Client: The target is a DUF7718 domain-containing protein from Halobacteria.

Target sequence: MERFDSSDLGDYRGDTYLLVGFVEPDPHEYDEFDPAEDAVNYGWTLVQKAESPLDENVEIARMDTRHGQPHLDKEYLPRGTNEERKIFLEDGYSFERMRDYLLENWQKFADLHIHYNE

Starting antibody Fv, numbered sequentially along each chain: VH: QVQLVQSGAEVKKPGASVKVSCKASGYTFTDEYMHWVRQAPGQGLEWMGETYPENGYTTYNEKFKGKATMTRDTSTSTAYMELSSLRSEDTAVYYCTIFEERRERRSYWGQGTLVTVSS VL: DIVMTQTPLSLSVTPGQPASISCRSSQSVPNEFGQSLLEWYLQKPGQSPKLLIYKASKRASGVPDRFSGSGSGTGFTLKISRVEAEDVGVYYCFQLLGPQKTFGGGTKLEIK

Folding the sequences together gives this model.
């Protein structure tokens, strides 16, 4: 999926957080890409920004429609600790609804990330 | 076709240990949690714990901590459950099972392994 | 741990009649999206258990539509609209909220 949108969420507990939106197909092929009308797949990633530009940002939570079903990935949980690390959702999660969910909960996810990954 | 094939029945004396195997095929072994379930004769099902085969992370039912040890070998796609310090109340059928979810959830169970502990 | 209590312990049903099995959890089992992480299994005589219902009300693949699940919070029900001879066995509810998972005690269904 291709990057479409991003929001700087600001600083929280010593780290900077971003919310990054992705879509499919490539929005560069459009004059004005509208996710509601044009996206086949879409999602958002909540990211803790790396302190060094040489390091990669850390994904802490992701919502997307890939693999044919809306789902939440709790990247802040160590792999194997709980089957609820991935939650499959019913249909009806739009690009905007996924963004709004992560915006409403991002500090809670940041707290959990700090707790599990100090 | 997903299959879970378990090792054969075991007869043990009190104080011994037993290691039950569960060989998986028909899916990517490292992608699905392997669960273990106990059923004592004439009794209900009891969840014992689960292992995530990709990294071996294991969550035990508190009742079985220190009693059961769950492991896996990714090179042979085989999960193992070992019981130590066997007692007569450990006599049961032991199942391995996995659950897949895409658009719908499916369960696959081994045939069960009877472990008999007799004094 | 979440304790799961099933009632009745057994029932005997005339073929073609309905059956209803209840399961109560000691704690509420919805996840943060309101999905009740409650499943129903049938273990037929001499067989491994098979999944019937997941997320309290969704039928697993291949399960006949005479089986239905309902409930939320702490109270759940499995209904069979018309019992058939092949439905004989022990029914278990199973909660999987969080890392500690729990089966109910089971309900034996017999044909009269």

Consultant: All structures and binding effects here are predictions rather than measurements, and they may be mistaken.

Client: The first round is heavy T59S + light K101H. What happens?

Consultant: Heavy T59 has no consistent contact with the target, while light K101 forms a salt bridge with target E83. Predicted affinity decreases, so the starting design remains the baseline. The serine finds no steady partner, the histidine only grazes E83, and light N31 loses its hydrogen bond to target E84. A shorter, mostly neutral histidine probably cannot replace the lysine's charge, though the two mutations are not separated.

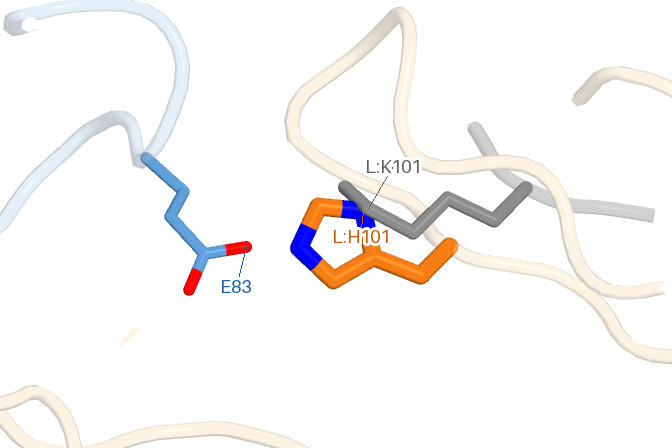
Light K101H beside target E83, with the old side chain in gray, the new one in orange and the target in blue. Throughout, dashed lines are the polar contacts of just the one model drawn; the text follows the consensus of the predictions, so the two can differ.

Client: What about light Q35T?

Consultant: The glutamine hydrogen-bonds to the backbone of target F88. Predicted affinity decreases sharply, and no reliable bound arrangement emerges. Threonine may be too short to reach that backbone.

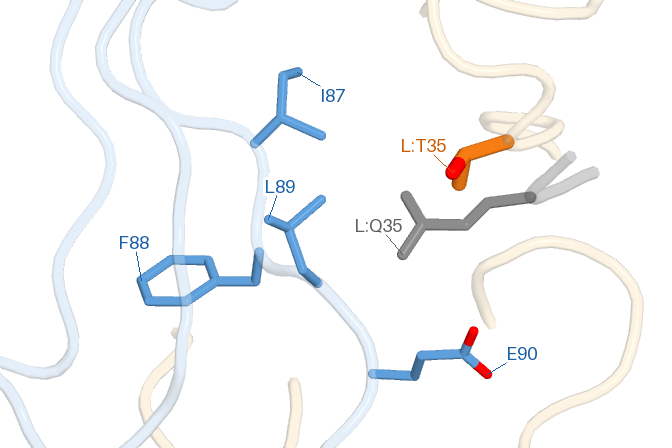
Light Q35T with target I87, F88, L89 and E90.

Client: And heavy Y52F + heavy N55I?

Consultant: Heavy Y52 rests against target R79 and G80, and heavy N55 hydrogen-bonds to the R79 backbone. The pair brings a large decrease in predicted affinity, with a complex too uncertain to describe. Isoleucine's side chain cannot make that hydrogen bond, but losing the tyrosine hydroxyl could also matter.

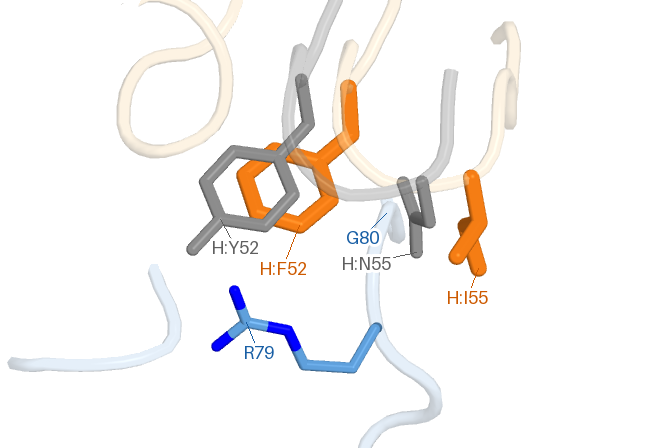
Heavy Y52F + heavy N55I near target R79 and G80.

Client: How does heavy Y33V fare?

Consultant: This tyrosine lies against target G80 and E83 and hydrogen-bonds to the backbone of target N82. Predicted affinity decreases. Valine touches N82, and the binder shifts. Heavy R105 gains a salt bridge with target E83, but heavy N55 and light N31 lose their hydrogen bonds, and heavy Y57 leaves target T81. The ring probably helps seat its neighbors on this target loop.

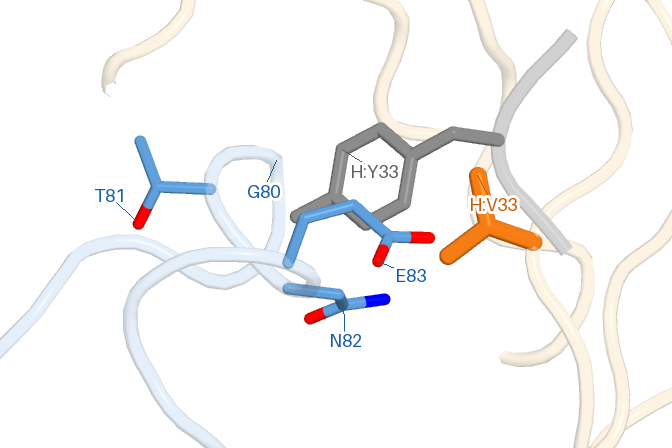
Heavy Y33V with target G80, T81, N82 and E83.

Client: What does light E32P do?

Consultant: The glutamate forms a salt bridge with target K74, touches target I87 and sits near the like charge of target E84. With proline, predicted affinity decreases greatly, and the binder cannot be placed with confidence. Proline removes the charge and restricts the backbone of CDR-L1, and either could be responsible.

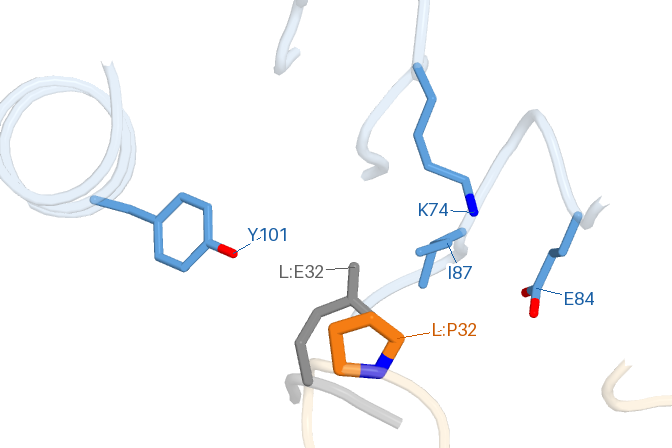
Light E32P with target K74, E84, I87 and Y101.

Client: Next is heavy Y33F + heavy R103P.

Consultant: Heavy Y33 has its contacts with target G80, N82 and E83. Heavy R103 forms a salt bridge with target D91, touches target Q69 and hydrogen-bonds to the backbone of target G68. Predicted affinity increases, and both mutations enter the baseline. Phenylalanine keeps the packing on G80 and E83 without the hydrogen bond, proline just brushes Q69, and heavy E50 now lies against E83. The lost polar contacts may not have repaid the cost of shedding water, and proline may steady CDR-H3. This round alone cannot divide the credit.

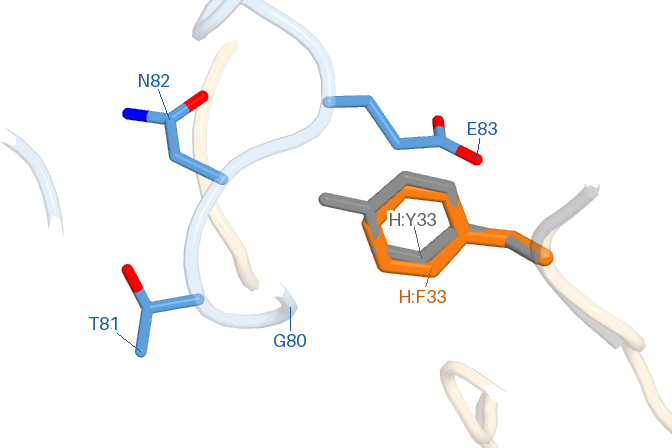
Heavy Y33F with target G80, T81, N82 and E83.

Client: What if heavy F33Y puts the hydroxyl back?

Consultant: The baseline phenylalanine sits against target G80 and E83. Predicted affinity decreases steeply. Tyrosine still touches G80 and hydrogen-bonds to the backbone of target G80 and T81, but neither it nor heavy E50 packs against E83. The hydroxyl may force a less favorable fit, so extra hydrogen bonds need not be a gain.

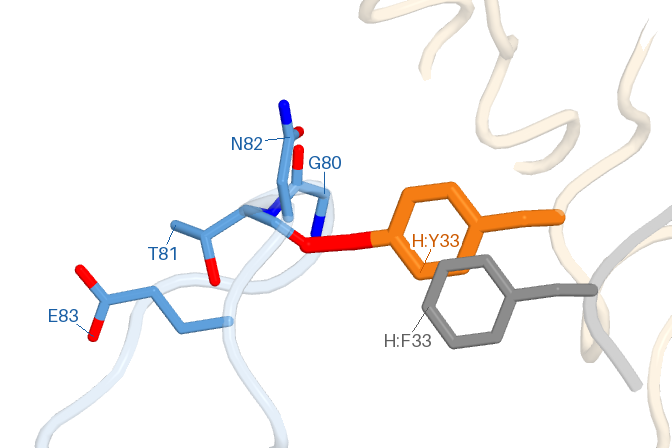
Heavy F33Y beside target G80, T81, N82 and E83.

Client: And heavy Y57S?

Consultant: Heavy Y57 leans on target G80 and T81. Here predicted affinity increases, and the serine joins the baseline. It touches G80 and hydrogen-bonds to its backbone. Around target E83, heavy F33 loses its packing and heavy H35 its hydrogen bond, while the negative charge of heavy E50 is no longer close. A small side chain may let the target loop settle with less repulsion.

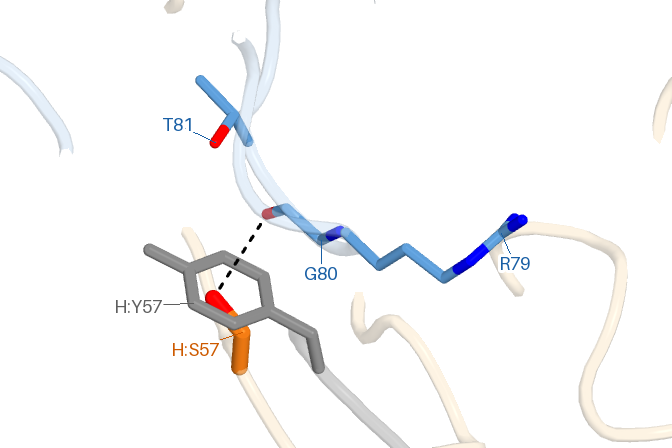
Heavy Y57S with target R79, G80 and T81.

Client: With that serine in place, what does heavy F33Y do?

Consultant: Heavy F33 now contacts only target G80. There is again a large decrease in predicted affinity, so phenylalanine stays. Tyrosine also touches G80, and light E32 picks up contact with target I87, neither of which explains the loss. Still, the hydroxyl is disfavored in both backgrounds.

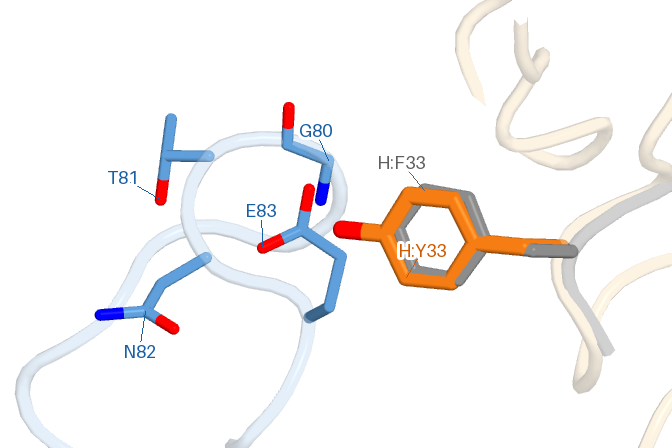
Heavy F33Y and the target loop from G80 to E83.

Client: How about light L37M + light P99L?

Consultant: Light L37 rests on target E84, and light P99 scarcely reaches target N82. Together the mutations decrease predicted affinity. Methionine keeps the E84 contact and leucine packs against N82, so the contacts offer no clear cause. A more flexible side chain at light 37 or a looser backbone at light 99 might contribute.

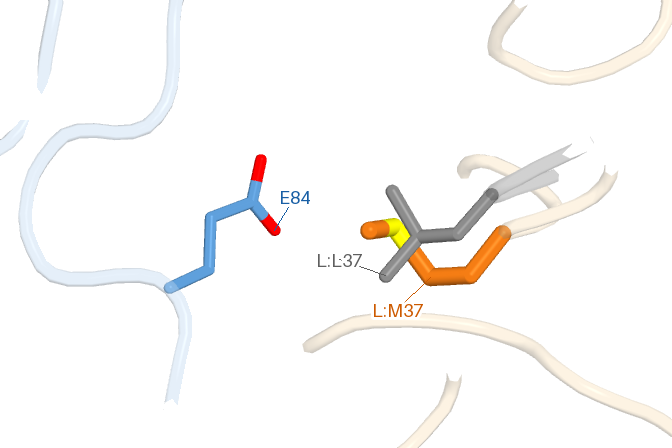
Light L37M next to target E84.

Client: What happens with light E32T?

Consultant: In this baseline the glutamate still pairs with target K74 and lies near target E84. Predicted affinity decreases markedly, and no dependable complex is modelled. Threonine lacks proline's backbone constraint, so the missing salt bridge is the likelier common cause, apparently outweighing any relief from repulsion by E84.

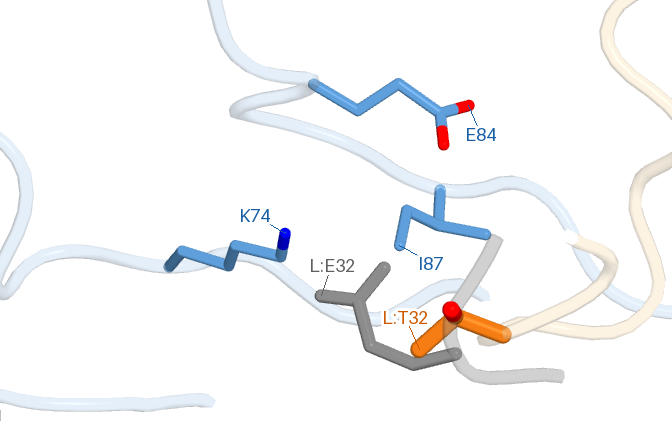
Light E32T, laid onto the earlier design's pose, with target K74, E84 and I87.

Client: And heavy P103R?

Consultant: The proline now nestles against target Q69 and F88. Restoring arginine strongly decreases predicted affinity. Yet arginine regains the salt bridge with target D91 and the hydrogen bond to the target G68 backbone, and it both touches and hydrogen-bonds to Q69. Heavy Y52 also gains a hydrogen bond to target R79. These contacts do not explain the result, but proline's rigidity and its fit against F88 may be worth more.

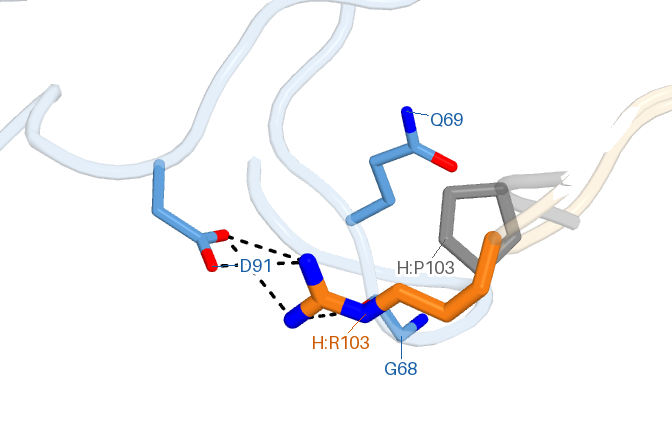
Heavy P103R with target G68, Q69 and D91, the old binder laid onto the new pose.

Client: What comes of heavy Y52V + heavy N55R?

Consultant: Heavy Y52 still covers target R79 and G80, and heavy N55 bonds to the R79 backbone. Predicted affinity decreases. Both new side chains touch target P78 instead, heavy E54 meets R79, and heavy S57 loses its hold on G80. CDR-H2 seems to trade specific backbone hydrogen bonds for less useful packing, though neither mutation can be blamed alone.

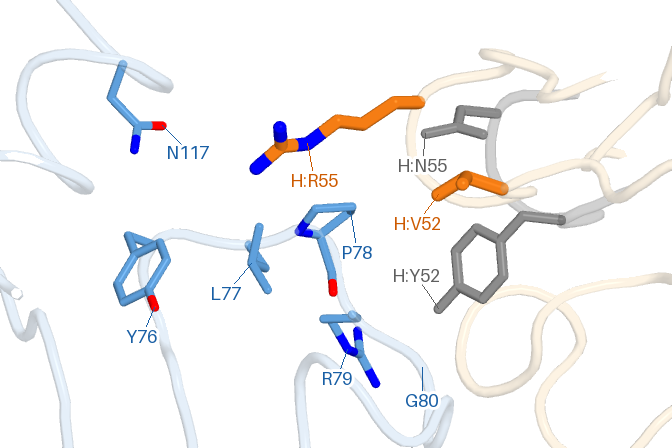
Heavy Y52V + heavy N55R near target residues including P78, R79 and G80.

Client: What about light P99Y?

Consultant: That proline makes only glancing contact with target N82. The decrease in predicted affinity is large. Tyrosine packs against target T81 and N82, so, as with leucine earlier, more contact comes without benefit. Proline may matter mainly for the shape of CDR-L3.

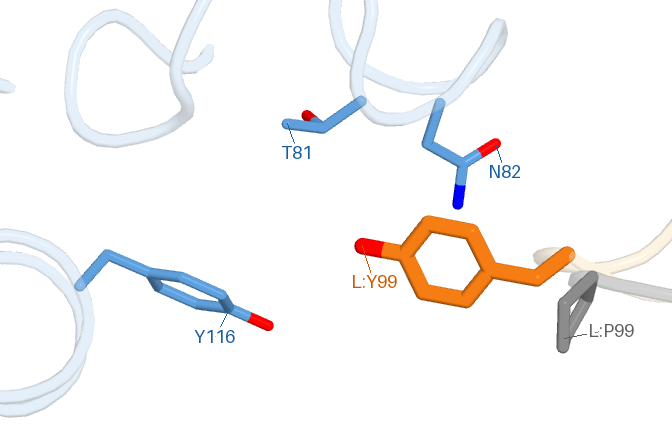
Light P99Y with target T81, N82 and Y116.

Client: And light L37N + light K58P?

Consultant: Light L37 lies against target E84, while light K58 skims target E90. Predicted affinity decreases with this pair. Asparagine hardly reaches E84, and proline has no lasting target contact. Reduced packing, the loss of a positive charge near E90 or a constrained CDR-L2 could each play a part.

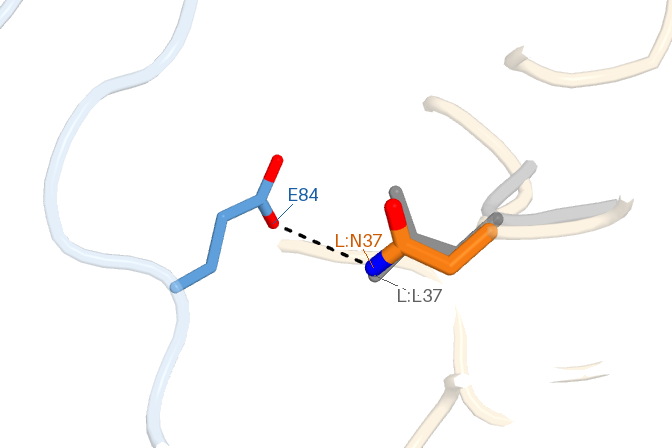
Light L37N beside target E84.

Client: How does heavy P103E fare?

Consultant: The baseline proline contacts target Q69 and F88. With glutamate, predicted affinity decreases substantially. The new side chain only grazes target H67 and Q69, although heavy T59 gains contact with target N82 and light E32 with target I87. Since both charges fare poorly here, the likely loss is proline's shape and its packing on F88.

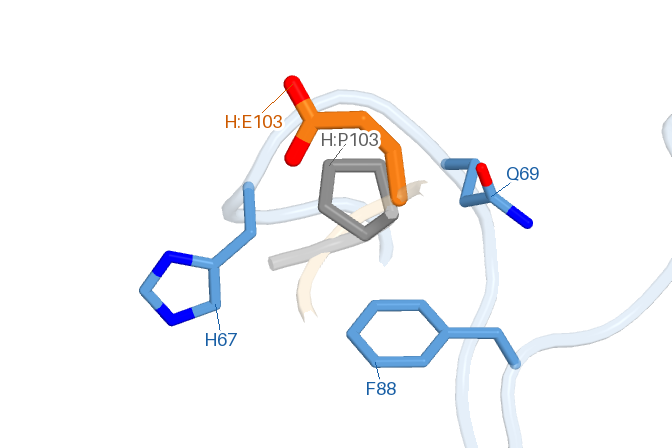
Heavy P103E with target H67, Q69 and F88.

Client: Which design comes out best overall?

Consultant: The one carrying heavy Y33F + heavy Y57S + heavy R103P. Its predicted affinity is far higher than the starting design's, and its interface is modelled with moderate confidence.

Final sequence: VH: QVQLVQSGAEVKKPGASVKVSCKASGYTFTDEFMHWVRQAPGQGLEWMGETYPENGSTTYNEKFKGKATMTRDTSTSTAYMELSSLRSEDTAVYYCTIFEERPERRSYWGQGTLVTVSS VL: DIVMTQTPLSLSVTPGQPASISCRSSQSVPNEFGQSLLEWYLQKPGQSPKLLIYKASKRASGVPDRFSGSGSGTGFTLKISRVEAEDVGVYYCFQLLGPQKTFGGGTKLEIK

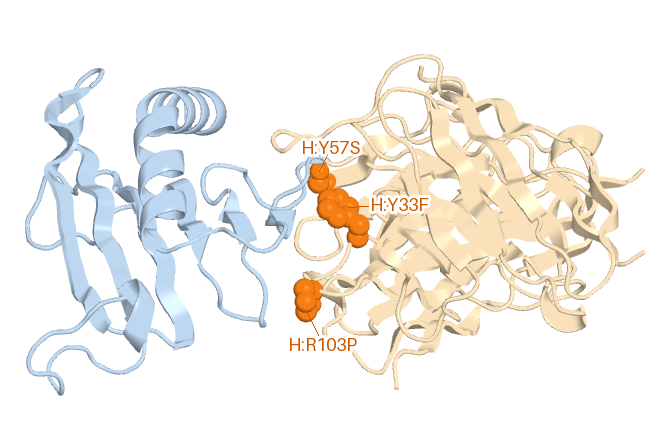
The whole final complex, with the target in pale blue, the binder in pale orange and the side chains that differ from the start as orange spheres.

Client: So what does this target want from a binder?

Consultant: Along the target loop from R79 to N82, the predictions favor aromatic packing alongside small polar side chains. That means phenylalanine at heavy 33, tyrosine at heavy 52, and heavy N55 and S57 hydrogen-bonding to the target backbone, with heavy T59 bonding to N82. At heavy 103 they favor proline against target Q69 and F88.

On the light chain, they favor keeping the acidic E32 for target K74, the long, polar Q35 for the target F88 backbone, and proline at 99. Light L37 and K101 also look worth keeping, though they change only in paired mutations. Light F33 sits in a hydrophobic patch of target L72, I87, L89, Y93 and Y101, while light K55 and heavy E101 engage target F88, but no round tests those positions.

The predictions argue against tyrosine or valine at heavy 33, arginine or glutamate at heavy 103, a bulky replacement at light 99, and removing the charge at light 32. They also caution against judging a mutation by its added contacts, because several variants gain hydrogen bonds or packing while predicted affinity decreases.